# Side-chain replacements in an antibody Fv against an AsnC-family regulator

The target was an AsnC-family transcriptional regulator from Pseudomonadota, possibly a single domain: MTFIVMVELERERIDQLDAFRRIVRKEVQVQQCYYVTGEADFTLICTARNMADFEALTQRLFFENANVRRFRTSVVMDRAKVGLSVSTEEE

The starting Fv: VH: QVQLQESGPGLVKPSETLSLTCTVSGGSIRYNDWSWVRQPPGKGLEWIGYIEHDGRTYYNPSLKSRLTISVDMSKSQFSLTLSSATAADTAVYYCARILIYDDLVIARYWGQGTLVTVSS VL: DIVMTQSPLSLPVTPGEPASISCRSSQSLVFSLGRNALAWYLQKPGQSPQLLIYLASRRSSGVPDRFSGSGSGTDFTLKISRVEAEDVGVYYCMQNFKYPPTFGQGTRLEIK

This is the structural model for those sequences.
């Protein structure tokens, strides 16, 4: 199963953002992590075997993280298109 | 670690306004969501309401008509006012920092609590 | 509001023995993907409440393995496999499915 998670942190200090990045980098079930504009601070692409496995993941990454004030989960129902390439043809 | 401390008068007369302040240390008042919960003596817990970091408030409907929750960023404080106090408002009042997950609210970090008695 | 009903309201226990507390909601707490919006709190004597369990079965940080939560829908259980003296206090279930969150009446756990 694939999940998209929007995470909002207490971001008063840069060390809190770096601490979150370190936790996420160690986590094999987090496939992608983006520092984003807008209401969320990070957007994660996560994988899990099932919903119970995903809840265990959110517990250790977000619920147990004192710097997380909010997270919102979306279950990916279909991977209609996946890619990160950017065209360089104009140059 | 986030620390929360309630303060205010311990005694309020009937019909007057009950006012409490929660002082926040070890965390950001600006980037967090905050709640009040109360516990009448010898009874269970009652959720009062919360305020989100952007100033939106969500009140228990049973108290909504008398209730105001607000934030003072300059003092790192948030507050509760409850107008037209009655003896039923006698309780230990807790402030708390909340976590919101998938639109569910939960109080994770609690203050020590302060007793407010509404009596003549 | 969703009404939360706990039993028993008083629970004397011999140290080292198991304990079980029941919680029933007036409506189902199942939300997205089969998850249950139920939490358990412990209020030790003279202290503020502390979170033990969320999502019916997930232990909060620092909560010992002897605490476990189970149940689904309207019927939930908190179990302590071996009660210790430090477990004394009042246990509350809470629903956060529909605003406002509401609490059970509490179960006072005491050492015999």
């Amino acid at each position: 199963m694939t999940f998209i998670v929007m995470v909002e942190l207490e971001r008063e200090r840069i060390d809190q953002l770096d601490a979150f990045r370190r936790i996420v980098r160690k986590e094999v079930q987090v496939q992608q992590c983006y520092y984003v504009t807008g209401e969320a601070d990070f957007t994660l692409i996560c994988t899990a075997r099932n919903m119970a496995d995903f809840e265990a993941l959110t517990q250790r990454l977000f619920f147990e993280n004192a710097n997380v004030r909010r997270f919102r989960t979306s279950v990916v129902m279909d991977r209609a298109k996946v890619g990160l390439s950017v065209s360089t043809e104009e140059e | 670690q986030v620390q929360l401390q309630e303060s205010g008068p311990g005694l309020v007369k009937p019909s007057e306004t009950l006012s409490l302040t929660c002082t926040v240390s070890g965390g950001s008042i600006r980037y967090n969501d905050w709640s009040w919960v109360r516990q009448p003596p010898g009874k269970g817990l009652e959720w009062i309401g919360y305020i989100e970091h952007d100033g939106r408030t969500y009140y228990n409907p049973s108290l909504k008509s008398r209730l105001t929750i607000s934030v003072d960023m300059s003092k790192s404080q948030f507050s509760l006012t409850l107008s037209s106090a009655t003896a039923a408002d006698t309780a230990v009042y807790y402030c708390a920092r909340i976590l919101i997950y998938d639109d569910l609210v939960i109080a994770r970090y609690w203050g020590q609590g302060t007793l407010v008695t509404v009596s003549s | 509001d969703i009404v939360m009903t706990q039993s028993p309201l008083s629970l004397p226990v011999t140290p080292g023995e198991p304990a079980s507390i029941s919680c029933r909601s007036s409506q189902s707490l199942v939300f997205s993907l089969g998850r249950n919006a139920l939490a358990w709190y412990l209020q030790k004597p003279g202290q503020s409440p502390q979170l033990l369990i969320y999502l019916a079965s997930r232990r909060s940080s620092g909560v010992p393995d002897r605490f476990s939560g189970s149940g689904s829908g309207t019927d939930f259980t908190l179990k302590i496999s071996r009660v210790e003296a430090e477990d004394v206090g009042v246990y509350y279930c809470m629903q956060n499915f529909k605003y406002p969150p509401t609490f059970g009446q509490g179960t006072r756990l005491e050492i015999k």

Numbering is sequential along each chain. Antibody residues are marked VH or VL, and unmarked residues are the target's. The structures were modeled rather than measured, so read every binding effect as a prediction.

At the starting site, CDR-H3 paired its backbone with the target strand around Arg69 to Thr73 and shared the helical Phe63 with VL. CDR-H1 met the loop at Glu10, while VL lay along the helical stretch from Met51 to Glu64. Each variant was compared with the parent sequence, the best design up to that point.

(1) VH Ser28 to Pro replaced a residue that lay against Glu10 and Glu12 and hydrogen-bonded to Glu10 through its backbone. Predicted binding was about the same, and the parent sequence stayed. Proline, which lacks a backbone NH, only touched Glu10, but a new salt bridge between VH Asp33 and Arg69 may have compensated.

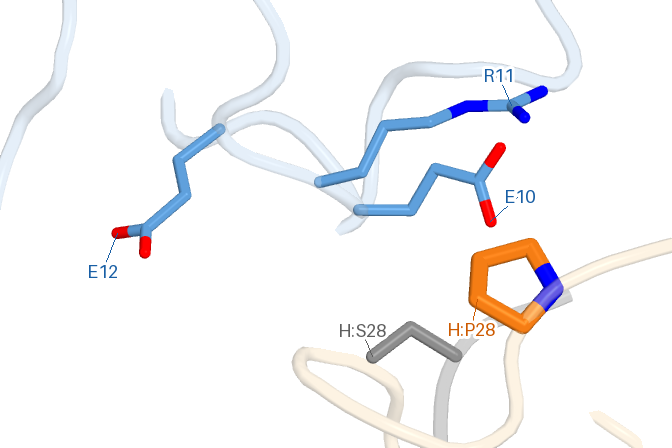
VH Ser28 to Pro beside Glu10, Arg11 and Glu12, with the old side chain gray, the new one orange and the target blue. The close-ups each come from a single predicted structure, whose polar contacts are dashed; the text follows the consensus of the predictions, so the two can differ.

(2) VH Asp103, salt-bridged to Arg70 and Arg72, was changed to Tyr. The replacement was predicted to destabilize the complex. No reliable binding geometry emerged, plausibly because a neutral ring cannot balance those arginines.

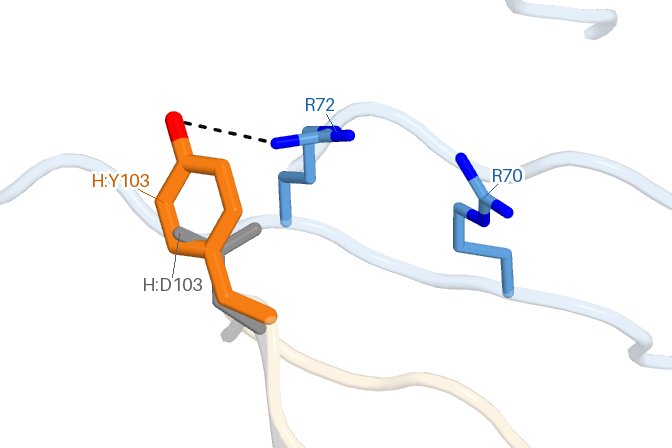
VH Asp103 to Tyr near Arg70 and Arg72.

(3) This variant combined VH Asp33 to Arg, VH Ile100 to Val and VL Ser61 to Arg. The aspartate had grazed Arg69, the isoleucine had paired with the strand and touched Arg70, and the serine's backbone had bonded to Glu64. Predicted binding was far weaker. The Fv could not be placed with confidence; repulsion from Arg69 is one possible cause.

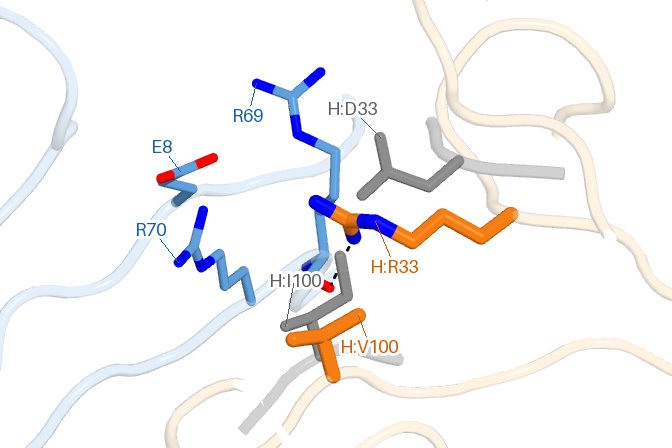
VH Ile100 to Val and VH Asp33 to Arg near Glu8, Arg69 and Arg70.

(4) VH Tyr101 to Gln removed a ring resting against Phe63 and Phe71. Predicted binding was stronger, and this became the parent sequence. Glutamine kept only the Phe71 contact and VL Arg35 left Glu55, so the contacts do not explain the gain.

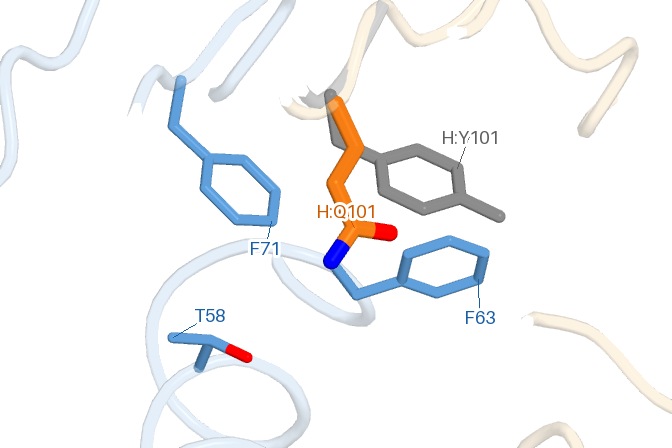
VH Tyr101 to Gln near Thr58, Phe63 and Phe71.

(5) VH Gln101 to Val altered a contact with Phe71, while VL Leu33 to Phe altered those with Met51 and Val75. Together they were predicted to destabilize the complex greatly. Both positions kept their partners, although VL Arg58 no longer rested on Gln59. Poorer shape fit is possible, but neither replacement can be singled out.

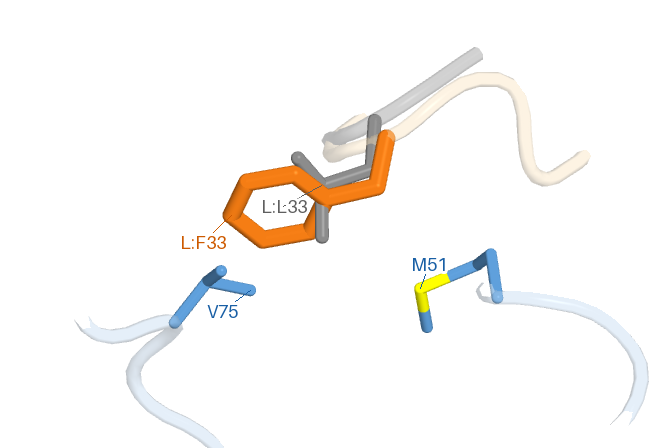
VL Leu33 to Phe beside Met51 and Val75.

(6) VH Leu99 to Thr came with VH Asp103 to Ser and VL Arg35 to Leu. The original leucine had nestled among Phe63, Val68, Arg69 and Phe71, the aspartate had bridged Arg70 and Arg72, and the arginine had touched Met51. Predicted binding was much weaker. The model gave no dependable complex, perhaps because nonpolar packing and charge pairing were reduced together.

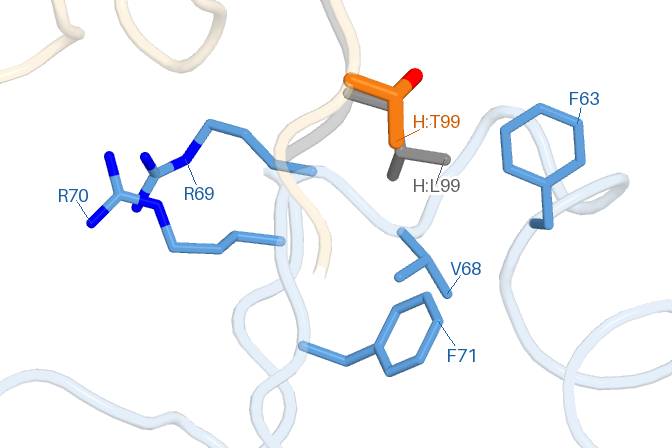
VH Leu99 to Thr among Phe63, Val68 and Phe71.

(7) VL Leu33 to Pro changed the side chain covering Met51 and Val75. The variant had weaker predicted binding. Proline made no lasting target contact, suggesting that this nonpolar patch needs leucine's reach.

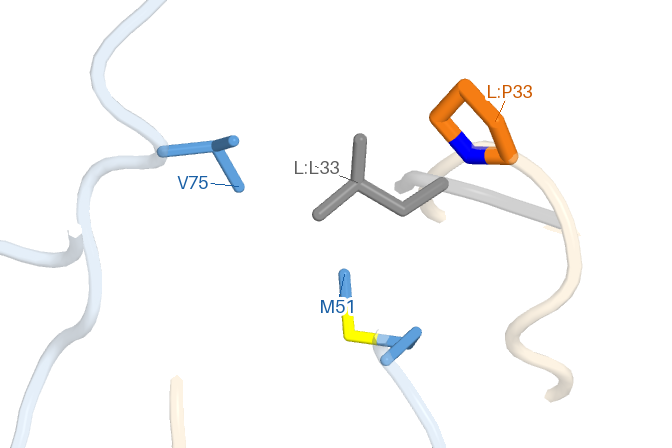
VL Leu33 to Pro near Met51 and Val75.

(8) VH Leu99 to Trp, VH Arg108 to Asn and VL Tyr54 to Ala all changed neighbors of Phe63. The arginine had also paired with Glu64, and the tyrosine had touched Gln59. A large destabilization was predicted. The binding geometry became uncertain; tryptophan may have crowded the site, or the shorter residues may have uncovered Phe63.

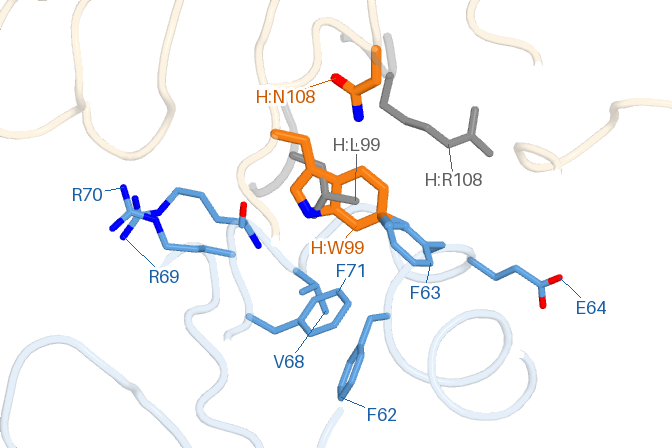
VH Leu99 to Trp and VH Arg108 to Asn near Phe63, Glu64 and Phe71.

(9) VH Gly27 to Asp was paired with VH Tyr31 to Trp. Glycine had skimmed Glu10, while tyrosine had lain along Glu10, Arg11 and Glu12, its backbone bonded to Arg69. Predicted binding was weaker. Tryptophan still covered the loop, but the Arg69 bond vanished, as did those from VH Ser28 and VH Asn32 to Glu10. Added bulk or negative charge may have shifted CDR-H1.

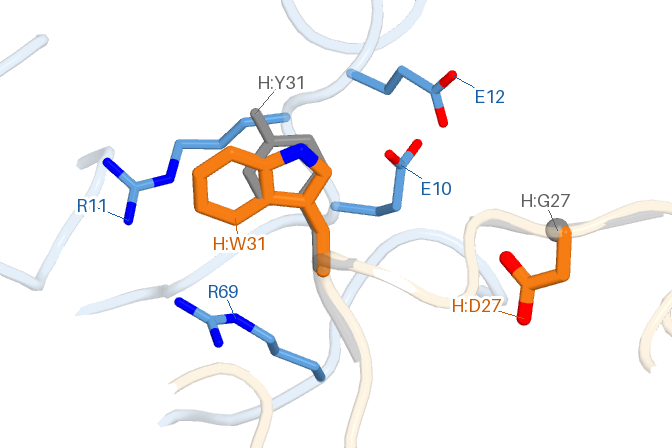
VH Tyr31 to Trp and VH Gly27 to Asp near Glu10, Glu12 and Arg69.

(10) VL Phe31 to Ala removed a ring with no regular target partner, and VL Arg35 to Leu changed a Met51 contact. The pair was predicted to destabilize the complex. The new leucine met Glu55, while VL Leu55 left that residue, VH Leu99 left Phe71 and VH Tyr31 left Arg11. These losses may have outweighed new packing around Thr73.

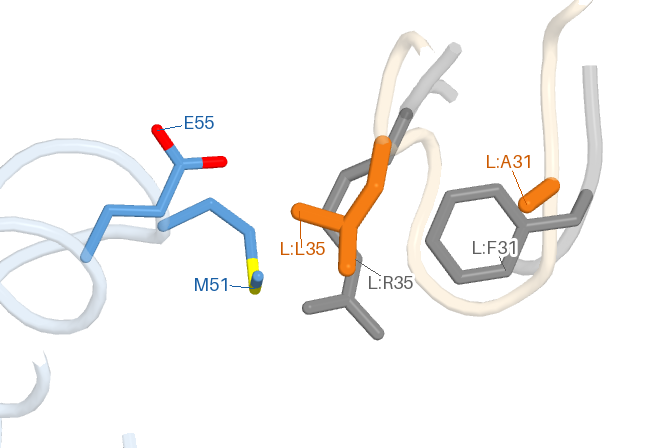
VL Arg35 to Leu and VL Phe31 to Ala, with Met51 and Glu55.

(11) VH Leu99 to Phe enlarged the residue among Phe63, Val68, Arg69 and Phe71, and VL Ser60 to Val replaced one that scarcely reached Gln59 and Glu64. Predicted to stabilize the complex, both entered the parent sequence. Phenylalanine kept leucine's partners and added Phe62, valine touched Phe63, and VH Asp33 paired with Arg69. Fuller burial of the aromatic patch probably helped, although neither replacement was tested alone.

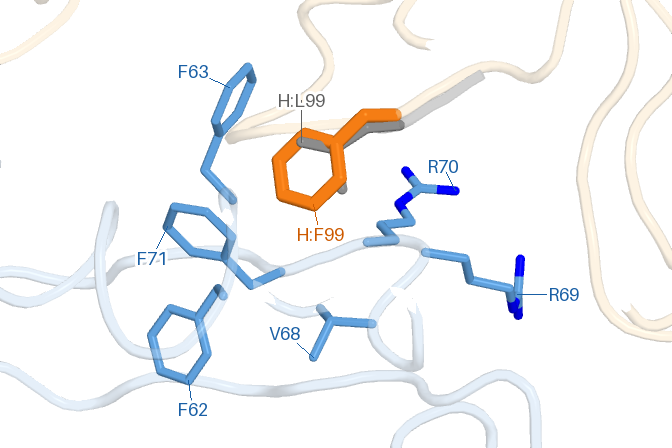
VH Leu99 to Phe among Phe62, Phe63, Val68 and Phe71.

(12) VH Arg108 to Lys joined VL Phe31 to Ala and VL Ser32 to Tyr. Only the arginine had held consistent contacts, with Phe63 and Glu64. Predicted binding was stronger, and all three were carried forward. Lysine lost the Glu64 salt bridge but lay against Phe63 and hydrogen-bonded to its backbone, while tyrosine bonded to the Thr73 backbone. These bonds may have secured both helix and strand, but the credit cannot be divided.

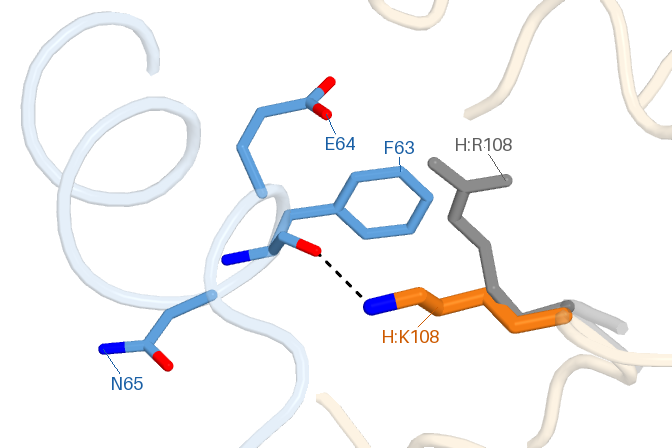
VH Arg108 to Lys near Phe63, Glu64 and Asn65.

(13) VL Arg35, by now salt-bridged to Glu55, was changed to Leu on its own. Predicted binding hardly moved, so arginine stayed. Leucine still touched Glu55, though that salt bridge disappeared, along with a hydrogen bond from VH Gln101 to Glu55 and the pairing of VH Asp103 with Arg70. Why these losses cost so little is unclear.

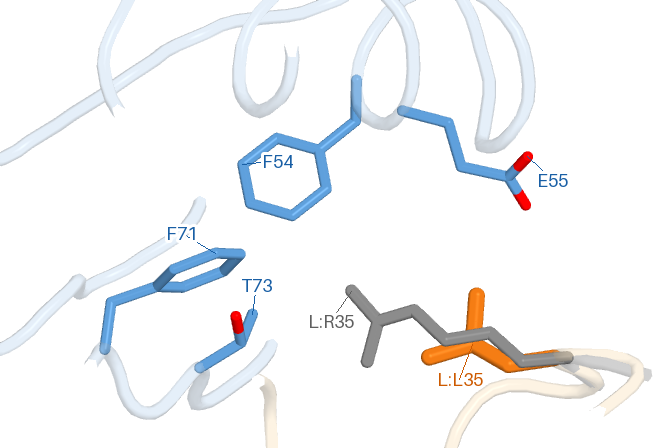
VL Arg35 to Leu near Phe54, Glu55, Phe71 and Thr73.

(14) This variant carried VH Tyr31 to Arg, VH His53 to Ser and VL Tyr32 to His. The old side chains had engaged the Glu10 loop, Arg69 and the Thr73 backbone, respectively. The combination was predicted to destabilize the complex. Arginine gained salt bridges to Glu12 and Asp41 but approached the positive Arg69; serine bonded to Arg69 without packing, and histidine lost the Thr73 bond. Those costs seemingly exceeded the gains.

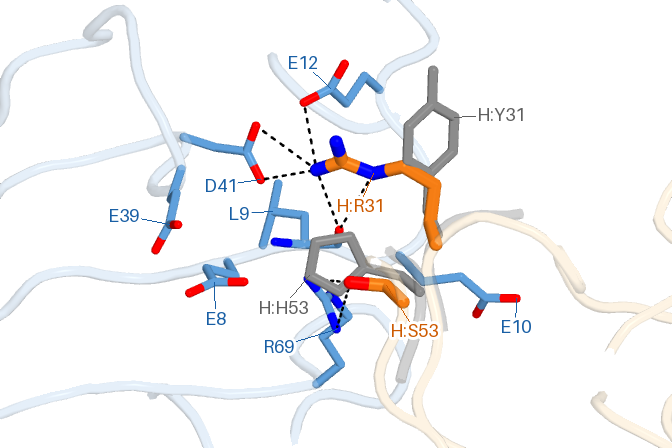
VH Tyr31 to Arg and VH His53 to Ser near Glu12, Asp41 and Arg69.

(15) VH Gly27 to Asn, at the fringe of Glu10 and Glu12, accompanied VH Asp103 to Trp, at the Arg70 salt bridge. Predicted binding was far weaker. Asparagine gained a Glu10 hydrogen bond as VH Asn32 lost one, and tryptophan merely brushed Arg70. As in variant 2, exchanging the acid for a bulky ring probably hurt.

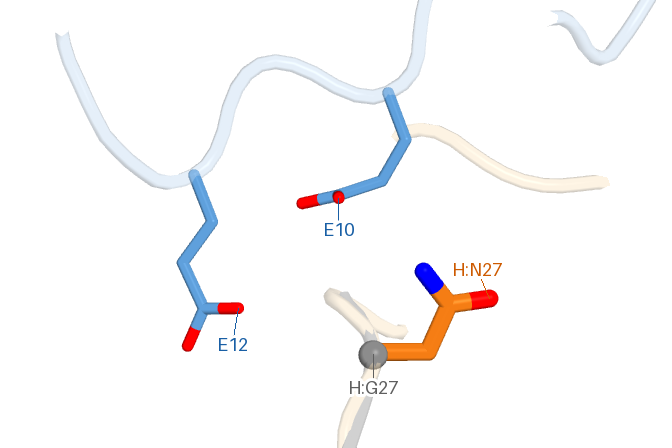
VH Gly27 to Asn beside Glu10 and Glu12.

(16) VL Tyr54 to Phe took the hydroxyl from a framework residue lying against Gln59 and Phe63. Predicted stability was essentially unchanged, and tyrosine was retained. Both contacts survived, suggesting that the ring did the work.

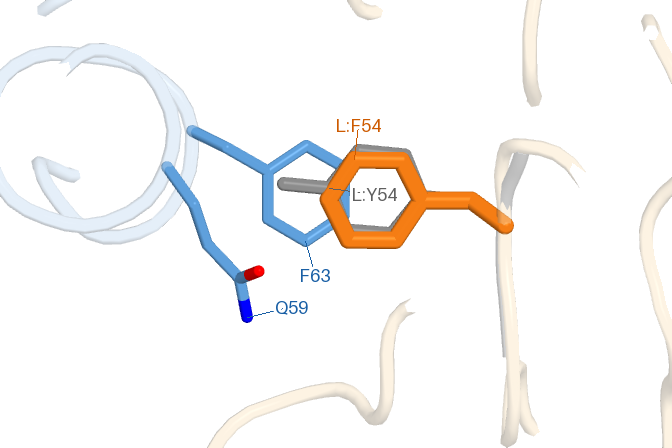
VL Tyr54 to Phe beside Gln59 and Phe63.

(17) VL Tyr54 to Phe returned with VH Ile106 to Leu, at the edge of Phe63, and VL Arg35 to Phe, at the Glu55 salt bridge. This variant had weaker predicted binding. VL Phe35 touched Met51, Phe54 and Glu55, but Glu55 lost its salt bridge and its bond to VH Gln101. Since variants 13 and 16 were neutral, the bulk of VL Phe35 or the shape of VH Leu106 is the likelier cause.

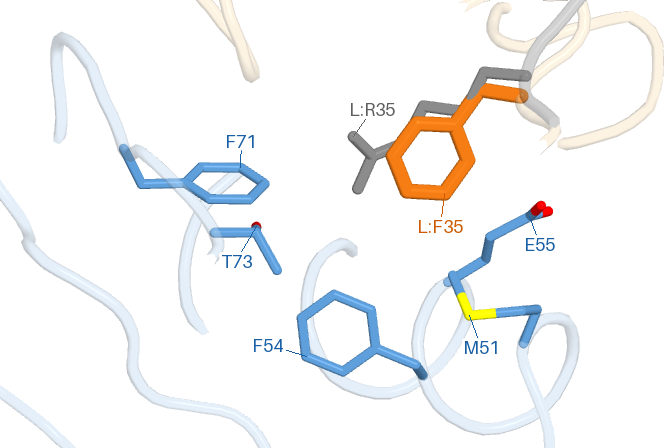
VL Arg35 to Phe near Met51, Phe54 and Glu55.

(18) VH Gly27 to Phe added a ring where glycine had hardly reached Glu10 and Glu12. Predicted binding stayed level, and the parent sequence was kept. The ring rested on Glu10, an acidic neighbor that probably offered little nonpolar surface.

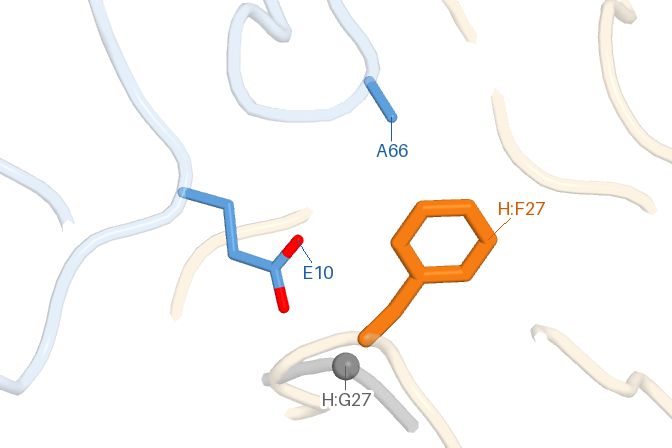
VH Gly27 to Phe near Glu10 and Ala66.

Variant 12 was the best overall, with far stronger predicted binding than the start and a confidently modeled interface. It carried VH Leu99 to Phe, VH Tyr101 to Gln, VH Arg108 to Lys, VL Phe31 to Ala, VL Ser32 to Tyr and VL Ser60 to Val.

Its sequence: VH: QVQLQESGPGLVKPSETLSLTCTVSGGSIRYNDWSWVRQPPGKGLEWIGYIEHDGRTYYNPSLKSRLTISVDMSKSQFSLTLSSATAADTAVYYCARIFIQDDLVIAKYWGQGTLVTVSS VL: DIVMTQSPLSLPVTPGEPASISCRSSQSLVAYLGRNALAWYLQKPGQSPQLLIYLASRRVSGVPDRFSGSGSGTDFTLKISRVEAEDVGVYYCMQNFKYPPTFGQGTRLEIK

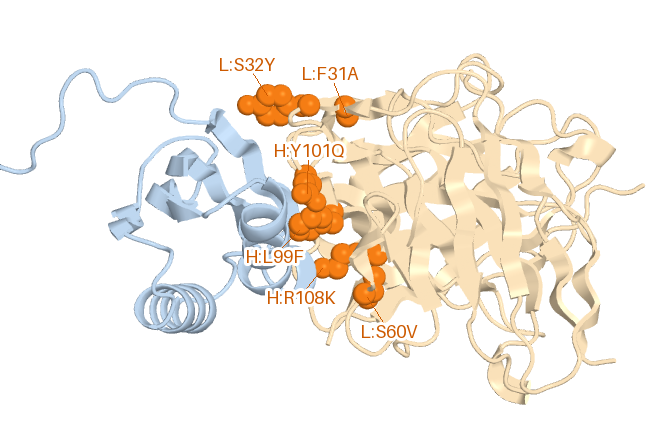
The final complex, with the target pale blue, the Fv pale orange and the replaced side chains as orange spheres.

Against this target, the predictions favored backbone pairing from VH Ile100 and VH Asp102 to the strand, together with nonpolar cover for Phe62, Phe63 and Phe71. The best design supplied that cover with VH Phe99, VL Val60 and a ring at VL position 54, although glutamine outperformed tyrosine at VH position 101. VH Lys108 and VL Tyr32, introduced together, bonded to the target backbone.

Around this core, the predictions favored an acid at VH position 103 facing Arg70, leucine at VL position 33 over Met51 and Val75, and VH Tyr31 and VH Asn32 along the Glu10 loop. They disfavored aromatic residues at VH position 103, proline at VL position 33, and combinations placing threonine or tryptophan at VH position 99. Extra contacts alone did not guarantee stronger predicted binding.